The target is a winged helix-turn-helix domain-containing protein from Enterobacterales.

Target sequence: MQNDETDMHMDDRIYGFVLDENTLFKIDTRKILFYSEDNFDQSIFFKAISLNETQARLLIYLLTYRHNIVINKNDILKGVWDEFDMSSSNQRLWQTVNILRRKLKSAGLAYDLISNERGHGYSIDGGRIKVLHIY

Starting nanobody (the binder), numbered sequentially along the chain: QVQLQESGGGLVQPGGSLRLSCAASGRTISTLDSSWFRQAPGKEREFVAVAFWRASDSFYADSVQGRFTVSRDDAKNTVYLQMNSLKPEDTAVYYCAILDDSSDDDVIVYWGQGTQVTVSS

Computed backbone of the complex, before any changes:
């Protein structure tokens, strides 16, 4: 049994995740929003990096289970790719994680959010994560 | 065309309070995220607070947490920043910013003109 009453299901809806003081992931628009400090003449403005549906689903999954010491790769494959071929799915998971890392770095995230747990899956540095709930 | 007009800034002594207002015209902002930024002389503009239109939570910069409160009055199309226990380091021009990320790949940010807050003994 994977579903219990204390899962994300119990909260009904999550609007997004604050990843640090400058960076927000919004679920409904699948965007990582961040502000730039550098536009000299006027102001900062929010910039956006878009995620496709699979990238967003993976990020949501990892953030949802951020408290696990290890987020098991087979569970990720099931939850995000829904019964994919094992060999092609492992490569796709690895590629999608790498894409997420590059996008998070491009957004200026000051720490490594997603870490490899050799042969088992991934872990999340969740110490700065805040959940934004739908009203 | 969204136009934002901040008001409520001024000169206040340390420990004092101010309430900033940001009145929007040209568009209803009730389905948009509302935020406040500030810029001290010679410094970069920094985030202060955000109220999300679909979320019950607001988010604050660590430097203002517990002292500032962002709120919205959708009927007046207005965003507020209540600033309590003000400190000299809160001296800055305060800007209202409204985010529209409801469409496509674009994020549109509307900025107000700013209102000066000076905290001085």
């Amino acid at each position: 049994m994977q579903n219990d009453e204390t899962d994300m299901h119990m909260d009904d809806r999550i609007y997004g995740f604050v990843l640090d003081e400058n960076t927000l992931f919004k679920i409904d628009t699948r965007k990582i929003l961040f502000y730039s400090e550098d536009n000299f003449d006027q102001s900062i403005f929010f910039k956006a990096i878009s995620l496709n549906e699979t990238q967003a689903r993976l990020l949501i999954y990892l953030l949802t289970y951020r408290h696990n010491i290890v987020i098991n790769k087979n569970d990720i494959l099931k939850g995000v790719w829904d019964e994919f071929d094992m060999s092609s799915s492992n490569q796709r998971l690895w590629q999608t994680v790498n894409i997420l890392r590059r996008k998070l770095k491009s957004a200026g995230l000051a720490y490594d959010l997603i870490s490899n747990e050799r042969g088992h899956g991934y872990s999340i540095d969740g110490g700065r994560i805040k959940v934004l709930h739908i009203y | 065309q969204v136009q934002l007009q901040e008001s409520g800034g001024g000169l206040v002594q340390p420990g004092g309070s101010l309430r900033l207002s940001c009145a929007a015209s040209g568009r209803t902002i009730s389905t948009l995220d509302s935020s406040w930024f500030r810029q001290a002389p010679g410094k970069e503009r920094e985030f202060v607070a955000v109220a999300f239109w679909r979320a019950s939570d607001s988010f604050y910069a660590d430097s203002v947490q517990g002292r500032f409160t962002v709120s919205r009055d959708d009927a007046k199309n207005t965003v507020y920043l209540q600033m309590n226990s003000l400190k000299p380091e809160d001296t800055a021009v305060y800007y209202c910013a409204i985010l529209d990320d409801s469409s496509d790949d674009d994020v549109i940010v509307y900025w107000g003109q700013g209102t000066q807050v000076t905290v001085s003994s």

All structures and binding effects described here, however plausible, are computed rather than measured.

## Mutant 1: position 53

The first edit changes tryptophan 53 to valine in the binder's CDR2 loop. The starting design, which serves as the current lead, has no reliable placement on the target, so Trp53 has no assignable partners. For this mutant, predicted binding is about the same. Val53 makes no lasting contact with the target, and the edit is set aside.

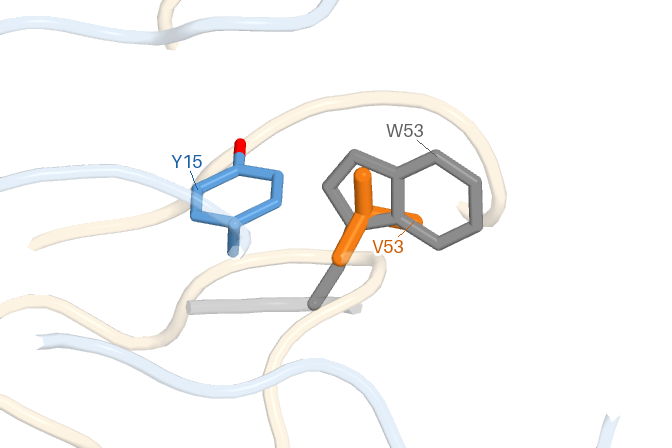
Tryptophan 53 to valine is shown near target Tyr15, with the old side chain in gray, the new one in orange and target residues in blue. In every panel, a dashed line is a polar contact in that particular model; the discussion ignores those that don't recur across predictions.

## Mutant 2: positions 54 and 101

This mutant changes arginine 54 to proline in CDR2 and aspartate 101 to histidine in CDR3, neither position having known contacts. When both edits are applied, binding is expected to weaken. The complex remains poorly defined. Proline restricts the backbone and histidine removes a negative charge, but their effects cannot be separated. Neither edit is kept.

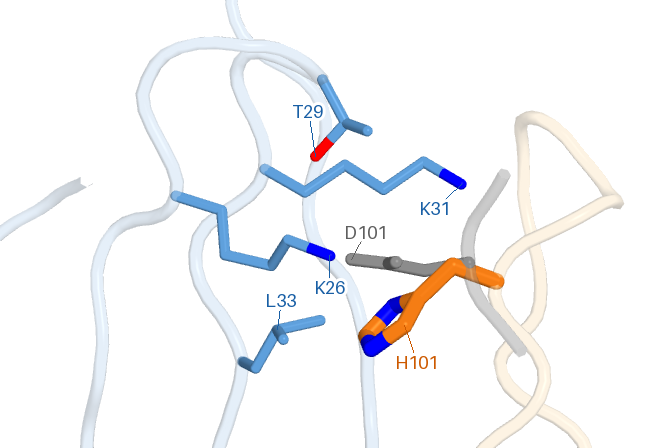
Aspartate 101 to histidine is shown with target Lys26, Thr29, Lys31 and Leu33.

## Mutant 3: positions 54 and 103

Here the edits are arginine 54 to leucine and, in CDR3, serine 103 to glycine. What the old residues touch is unknown. With the pair in place, binding holds roughly steady, per the model. The binder still finds no convincing position, so contacts cannot explain the result, and the current lead stays.

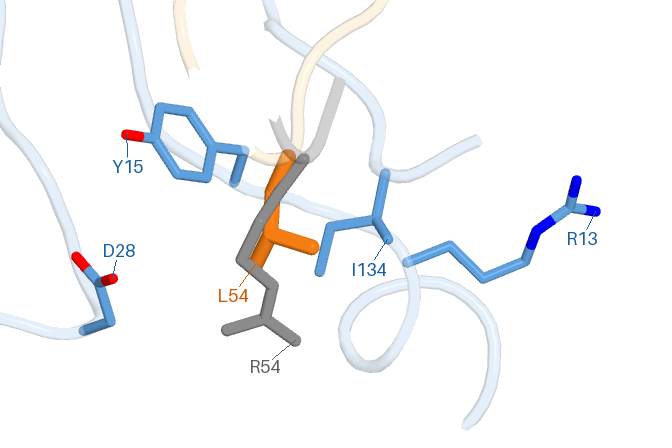
Arginine 54 to leucine is shown with target Arg13, Tyr15, Asp28 and Ile134.

## Mutant 4: position 54

A single edit changes arginine 54 to valine, replacing a long, charged side chain of unknown contacts with a short, branched one. The mutant's predicted engagement with the target fades. The loss belongs to this edit alone, although without a dependable complex its cause is unclear. Arg54 is retained.

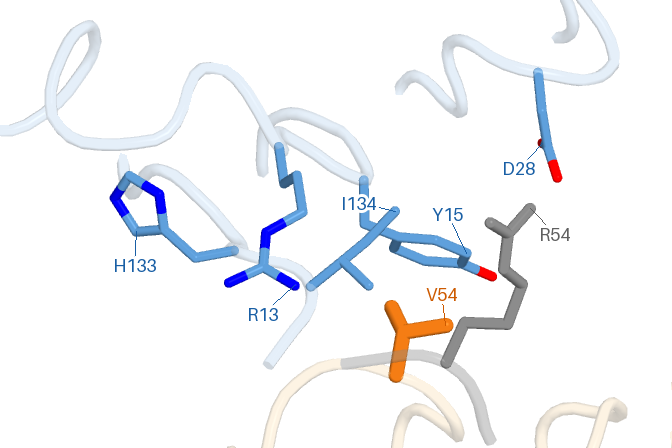
Arginine 54 to valine is shown with target Arg13, Tyr15, Asp28, His133 and Ile134.

## Mutant 5: position 55

Changing alanine 55 to aspartate adds a negative charge to CDR2, at a position with no established partners. Relative to the current lead, the edit reduces predicted binding. The binder's placement is still uncertain and offers no explanation, so Ala55 stays.

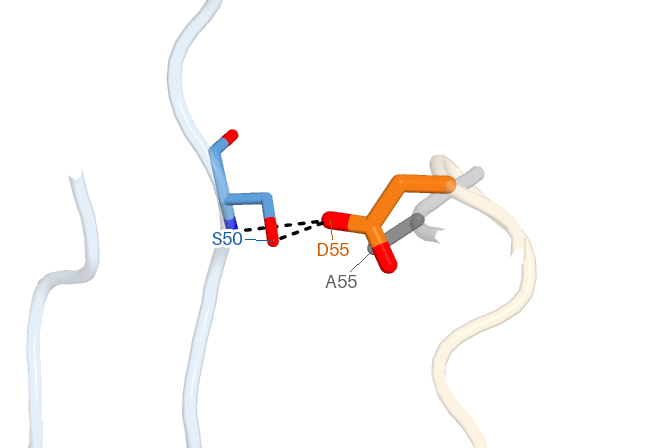
Alanine 55 to aspartate is shown near target Ser50, with the old binder laid onto the new pose.

## Mutant 6: positions 33 and 101

The edits are aspartate 33 to tryptophan in CDR1 and aspartate 101 to tyrosine in CDR3. Neither aspartate has defined contacts so far. For this mutant, the modelled interface binds worse. No trustworthy complex emerges. Exchanging small acidic groups for bulky rings could cost both charge pairing and fit, but either edit might be responsible, and both are dropped.

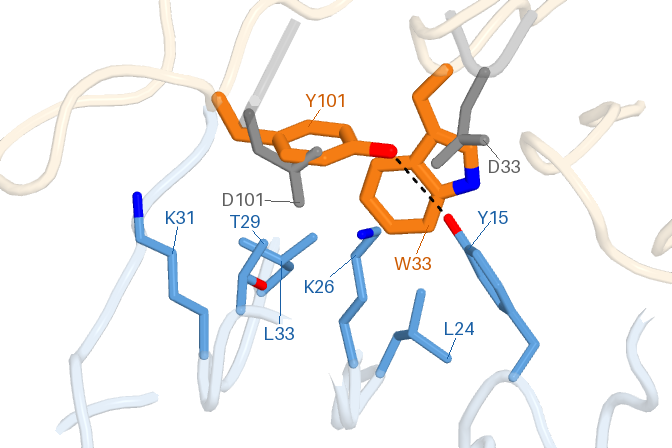
Aspartate 33 to tryptophan and aspartate 101 to tyrosine are shown with target Tyr15, Leu24, Lys26, Thr29, Lys31 and Leu33.

## Mutant 7: position 55

The next edit changes alanine 55 to valine, enlarging a nonpolar side chain whose partners are unknown. When it is applied, predicted binding persists essentially unchanged. The complex is again unresolved. Valine seems better tolerated here than aspartate, but it brings no gain and is not carried forward.

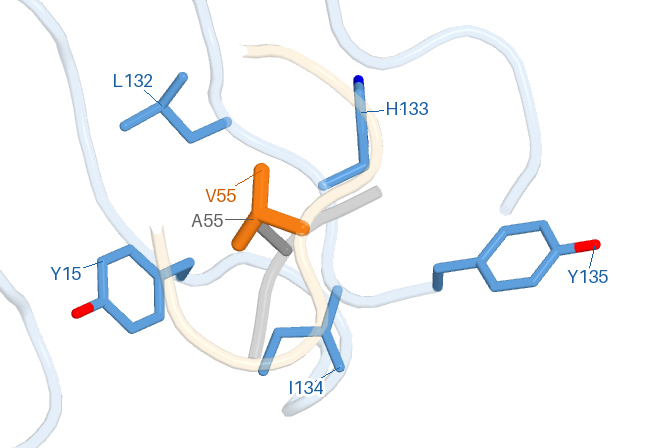
Alanine 55 to valine is shown with target Tyr15, Leu132, His133, Ile134 and Tyr135.

## Mutant 8: position 59

This mutant changes phenylalanine 59 to arginine in CDR2, where the old ring has no assignable contacts. With the edit, binding to the target rises, per the model, and the binder now adopts a credible position. Arg59 lies against target Val18 and Glu21 and donates a hydrogen bond to the Glu21 backbone.

Arginine probably suits this spot because its hydrocarbon stem can cover nonpolar surface while its tip reaches a backbone carbonyl, a polar contact that phenylalanine cannot make. The mutant becomes the current lead.

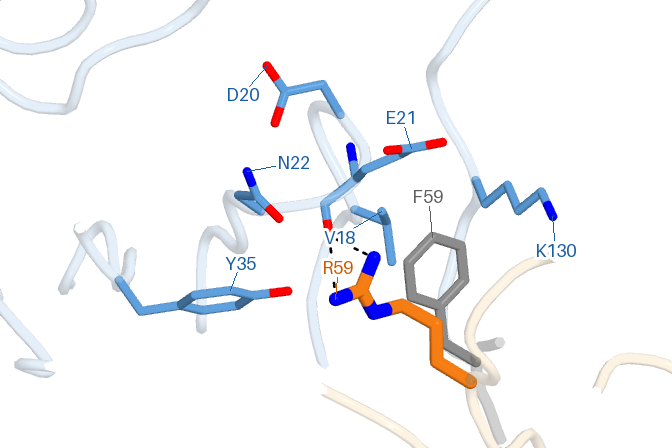
Phenylalanine 59 to arginine is shown with target Val18, Asp20, Glu21, Asn22, Tyr35 and Lys130.

## Mutant 9: position 54

The edit is arginine 54 to glycine. In the current lead, Arg54 rests against target Tyr15 and Ile134, and its backbone hydrogen-bonds to that of target Tyr135. The mutant's predicted engagement falls sharply, and the binder loses its defined position.

Glycine could in principle keep the backbone bond, so the likelier causes are lost side-chain packing and a looser loop. A need for a sizeable side chain would also fit the earlier setback with valine and the neutral mutant containing leucine, although those lacked reliable structures. Arg54 stays.

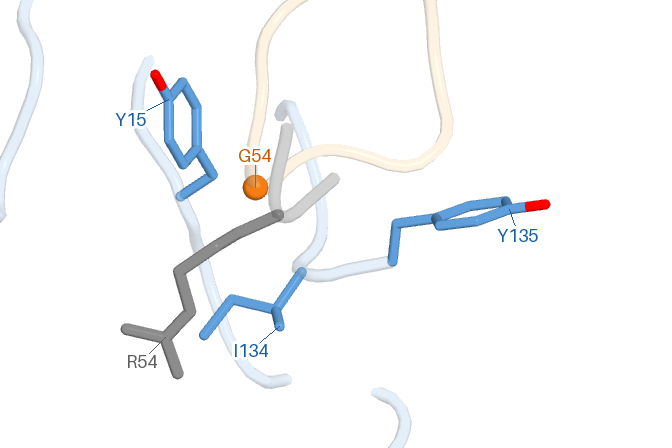
Arginine 54 to glycine is shown with target Tyr15, Ile134 and Tyr135.

## Mutant 10: position 102

In CDR3, the edit changes serine 102 to arginine. The serine only grazes target Thr29. Relative to the current lead, the edit improves predicted binding. Arg102 settles against Thr29 and forms a salt bridge with target Asp28, while also coming near the positive charge of target Lys26. The longer reach and the charge pairing apparently outweigh that repulsion. This mutant becomes the current lead.

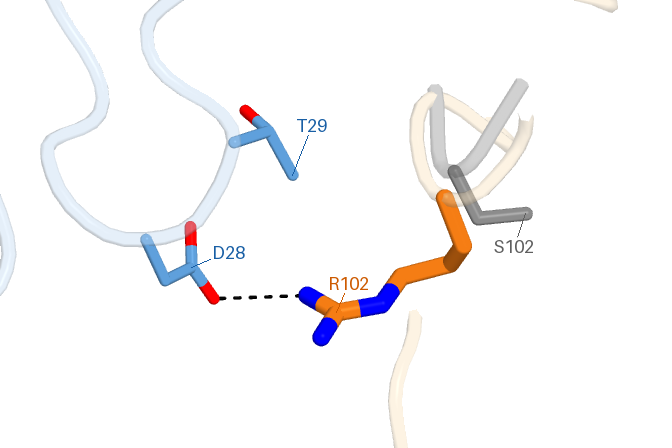
Serine 102 to arginine is shown with target Asp28 and Thr29.

## Mutant 11: position 109

Changing valine 109 to isoleucine adds one carbon to a CDR3 side chain that leans on target Phe46. For this mutant, the interface is predicted to bind worse. Ile109 touches the same ring and gains no new partner. The contacts do not explain the loss, though the extra bulk may crowd a spot that valine already fills. Val109 is retained.

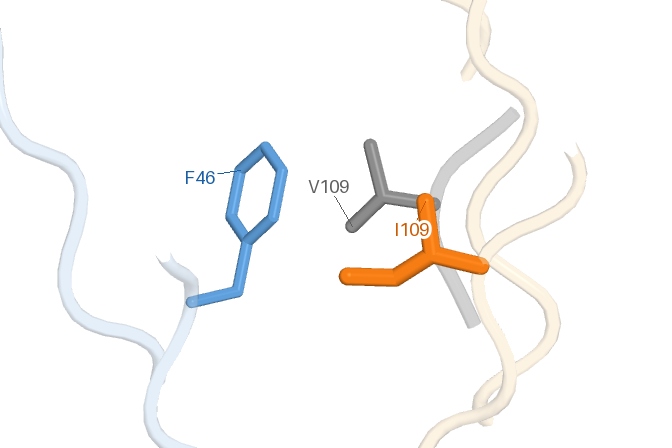
Valine 109 to isoleucine is shown with target Phe46.

## Mutant 12: position 101

This mutant changes aspartate 101 to glutamate. Asp101 nestles among target Lys26, Thr29 and Leu33, forming a salt bridge with Lys26 and a hydrogen bond to Thr29, while its backbone bonds to target Lys31. When the edit is applied, binding is expected to weaken greatly, and the binder can no longer be placed reliably.

Glutamate preserves the charge, so geometry is the probable cause: an extra methylene would push the carboxylate past its partners. The poorer mutants containing histidine or tyrosine here agree with a need for a short acid, though each carried another edit. Asp101 stays.

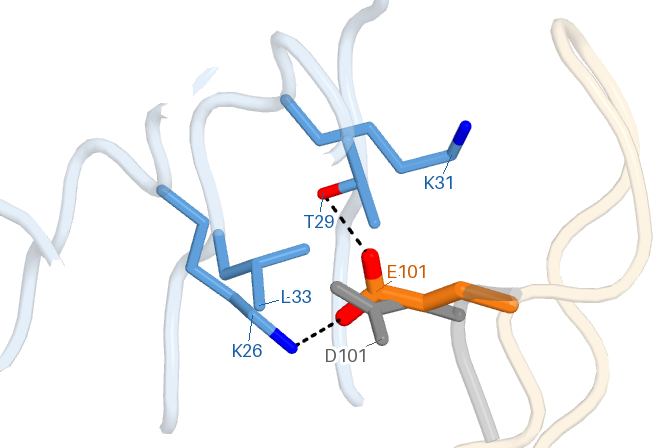
Aspartate 101 to glutamate is shown with target Lys26, Thr29, Lys31 and Leu33.

## Mutant 13: positions 56 and 106

The edits are serine 56 to isoleucine in CDR2 and aspartate 106 to asparagine in CDR3. Ser56 touches target Tyr135 and shares a main-chain hydrogen bond with target His133, while the backbone of Asp106 bonds to target Lys31. With both edits, modelled binding rises.

Ile56 keeps the main-chain bond and lies against His133 as well as Tyr135. Next to it, binder Asp57 now contacts target Leu132 and hydrogen-bonds to the backbone and side chain of His133. Asn106 retains the Lys31 bond. The new contacts suggest a closer fit of CDR2, but neither edit is tested alone, so the credit cannot be divided. Both enter the current lead.

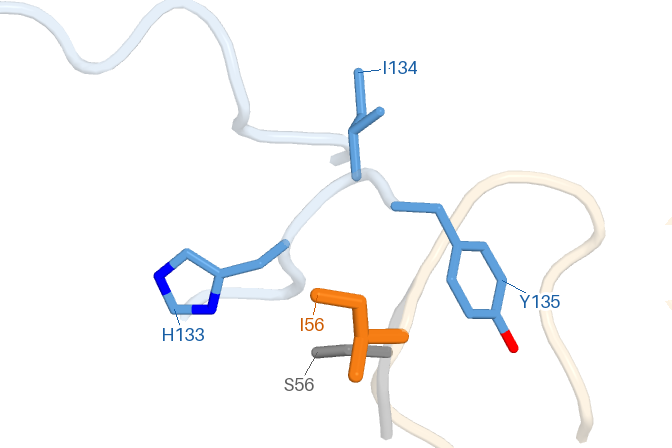
Serine 56 to isoleucine is shown with target His133, Ile134 and Tyr135.

## Mutant 14: position 35

The edit changes serine 35 to tyrosine in the binder's CDR1, where the serine makes no sustained contact with the target. The mutant's engagement likely intensifies, according to the prediction. The new ring meets target Phe46, and binder Phe47, in the framework, gains contact with the target's own Tyr35. The larger side chain probably fills space that serine leaves empty, helping the aromatic surfaces close together. The mutant becomes the current lead.

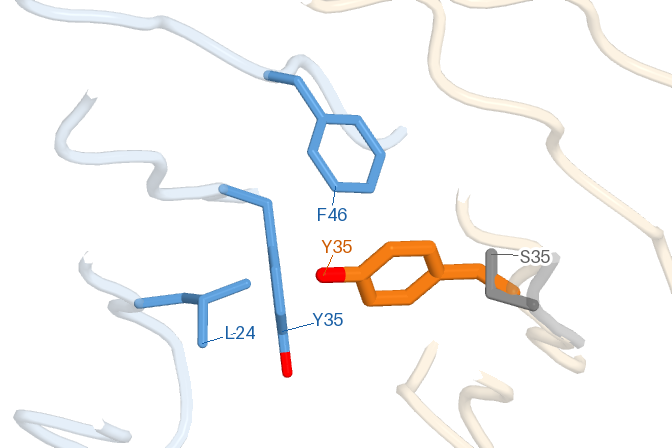
Binder serine 35 to tyrosine is shown with target Leu24, Tyr35 and Phe46.

## Mutant 15: position 106

This mutant changes asparagine 106 to leucine. In the current lead, Asn106 bonds through its backbone to target Lys31 and also hydrogen-bonds to the backbone of target Ala48. The edit does essentially nothing to predicted binding.

Leu106 keeps the Lys31 bond but loses the one to Ala48, and binder Glu44 and Arg45 lose their contacts with target Gln42. These interactions may contribute little. Aspartate, asparagine and leucine all preserve the backbone bond, which suggests some freedom in the side chain. The edit is not kept.

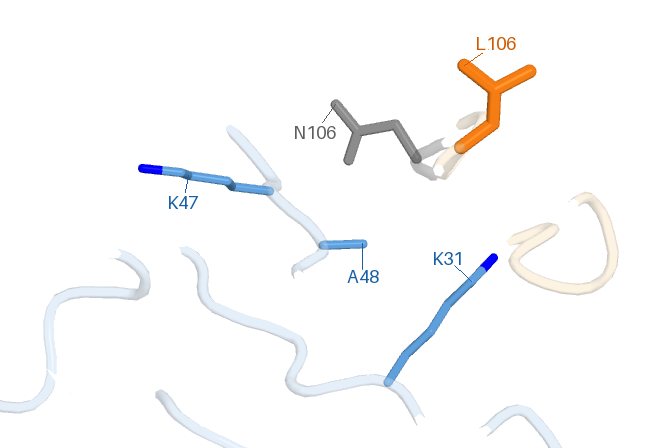
Asparagine 106 to leucine is shown with target Lys31, Lys47 and Ala48.

## What the target favors

The best design is mutant 14, which has a confidently modelled interface and is predicted to bind far better than the start. It carries serine 35 to tyrosine, serine 56 to isoleucine, phenylalanine 59 to arginine, serine 102 to arginine and aspartate 106 to asparagine.

Final sequence: QVQLQESGGGLVQPGGSLRLSCAASGRTISTLDSYWFRQAPGKEREFVAVAFWRAIDSRYADSVQGRFTVSRDDAKNTVYLQMNSLKPEDTAVYYCAILDDRSDDNVIVYWGQGTQVTVSS

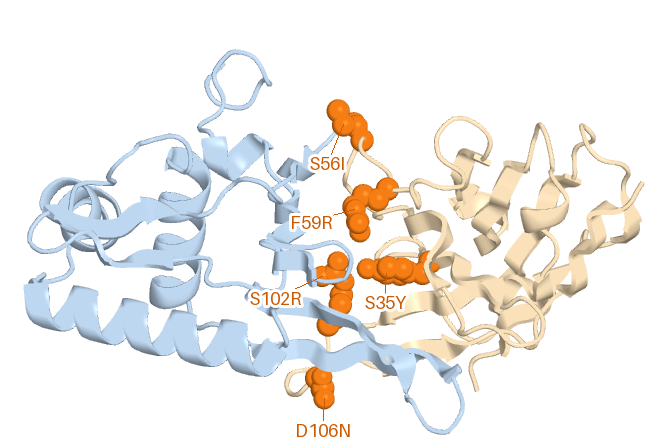
The whole final complex is shown with the target in pale blue, the binder in pale orange and side chains that differ from the start as orange spheres.

The predictions favor aromatic and nonpolar cover for the target's strand surface at Leu33, Tyr35, Ile44 and Phe46. Binder Tyr35, Leu99, Val107 and Val109 provide it, together with framework Phe37, Phe47 and Trp111. A ring is preferred to serine at binder position 35, whereas valine is preferred to the larger isoleucine at 109.

Around target Tyr15 and the stretch from Leu132 to Tyr135, the predictions favor a CDR2 that combines backbone hydrogen bonds with substantial side chains, as binder Arg54 and Ile56 do, supported by Phe52, Trp53 and Asp57. Arginine at binder position 59 extends this patch to target Val18 and the Glu21 backbone.

Near target Lys26 and Asp28, they favor accurately placed opposite charges: binder Asp33 and Asp101 pair with the lysine, and Arg102 with the aspartate. Binder position 106 appears more permissive. The edits they most strongly disfavor are removing the side chain at binder position 54 and lengthening the acid at 101, even with its charge preserved.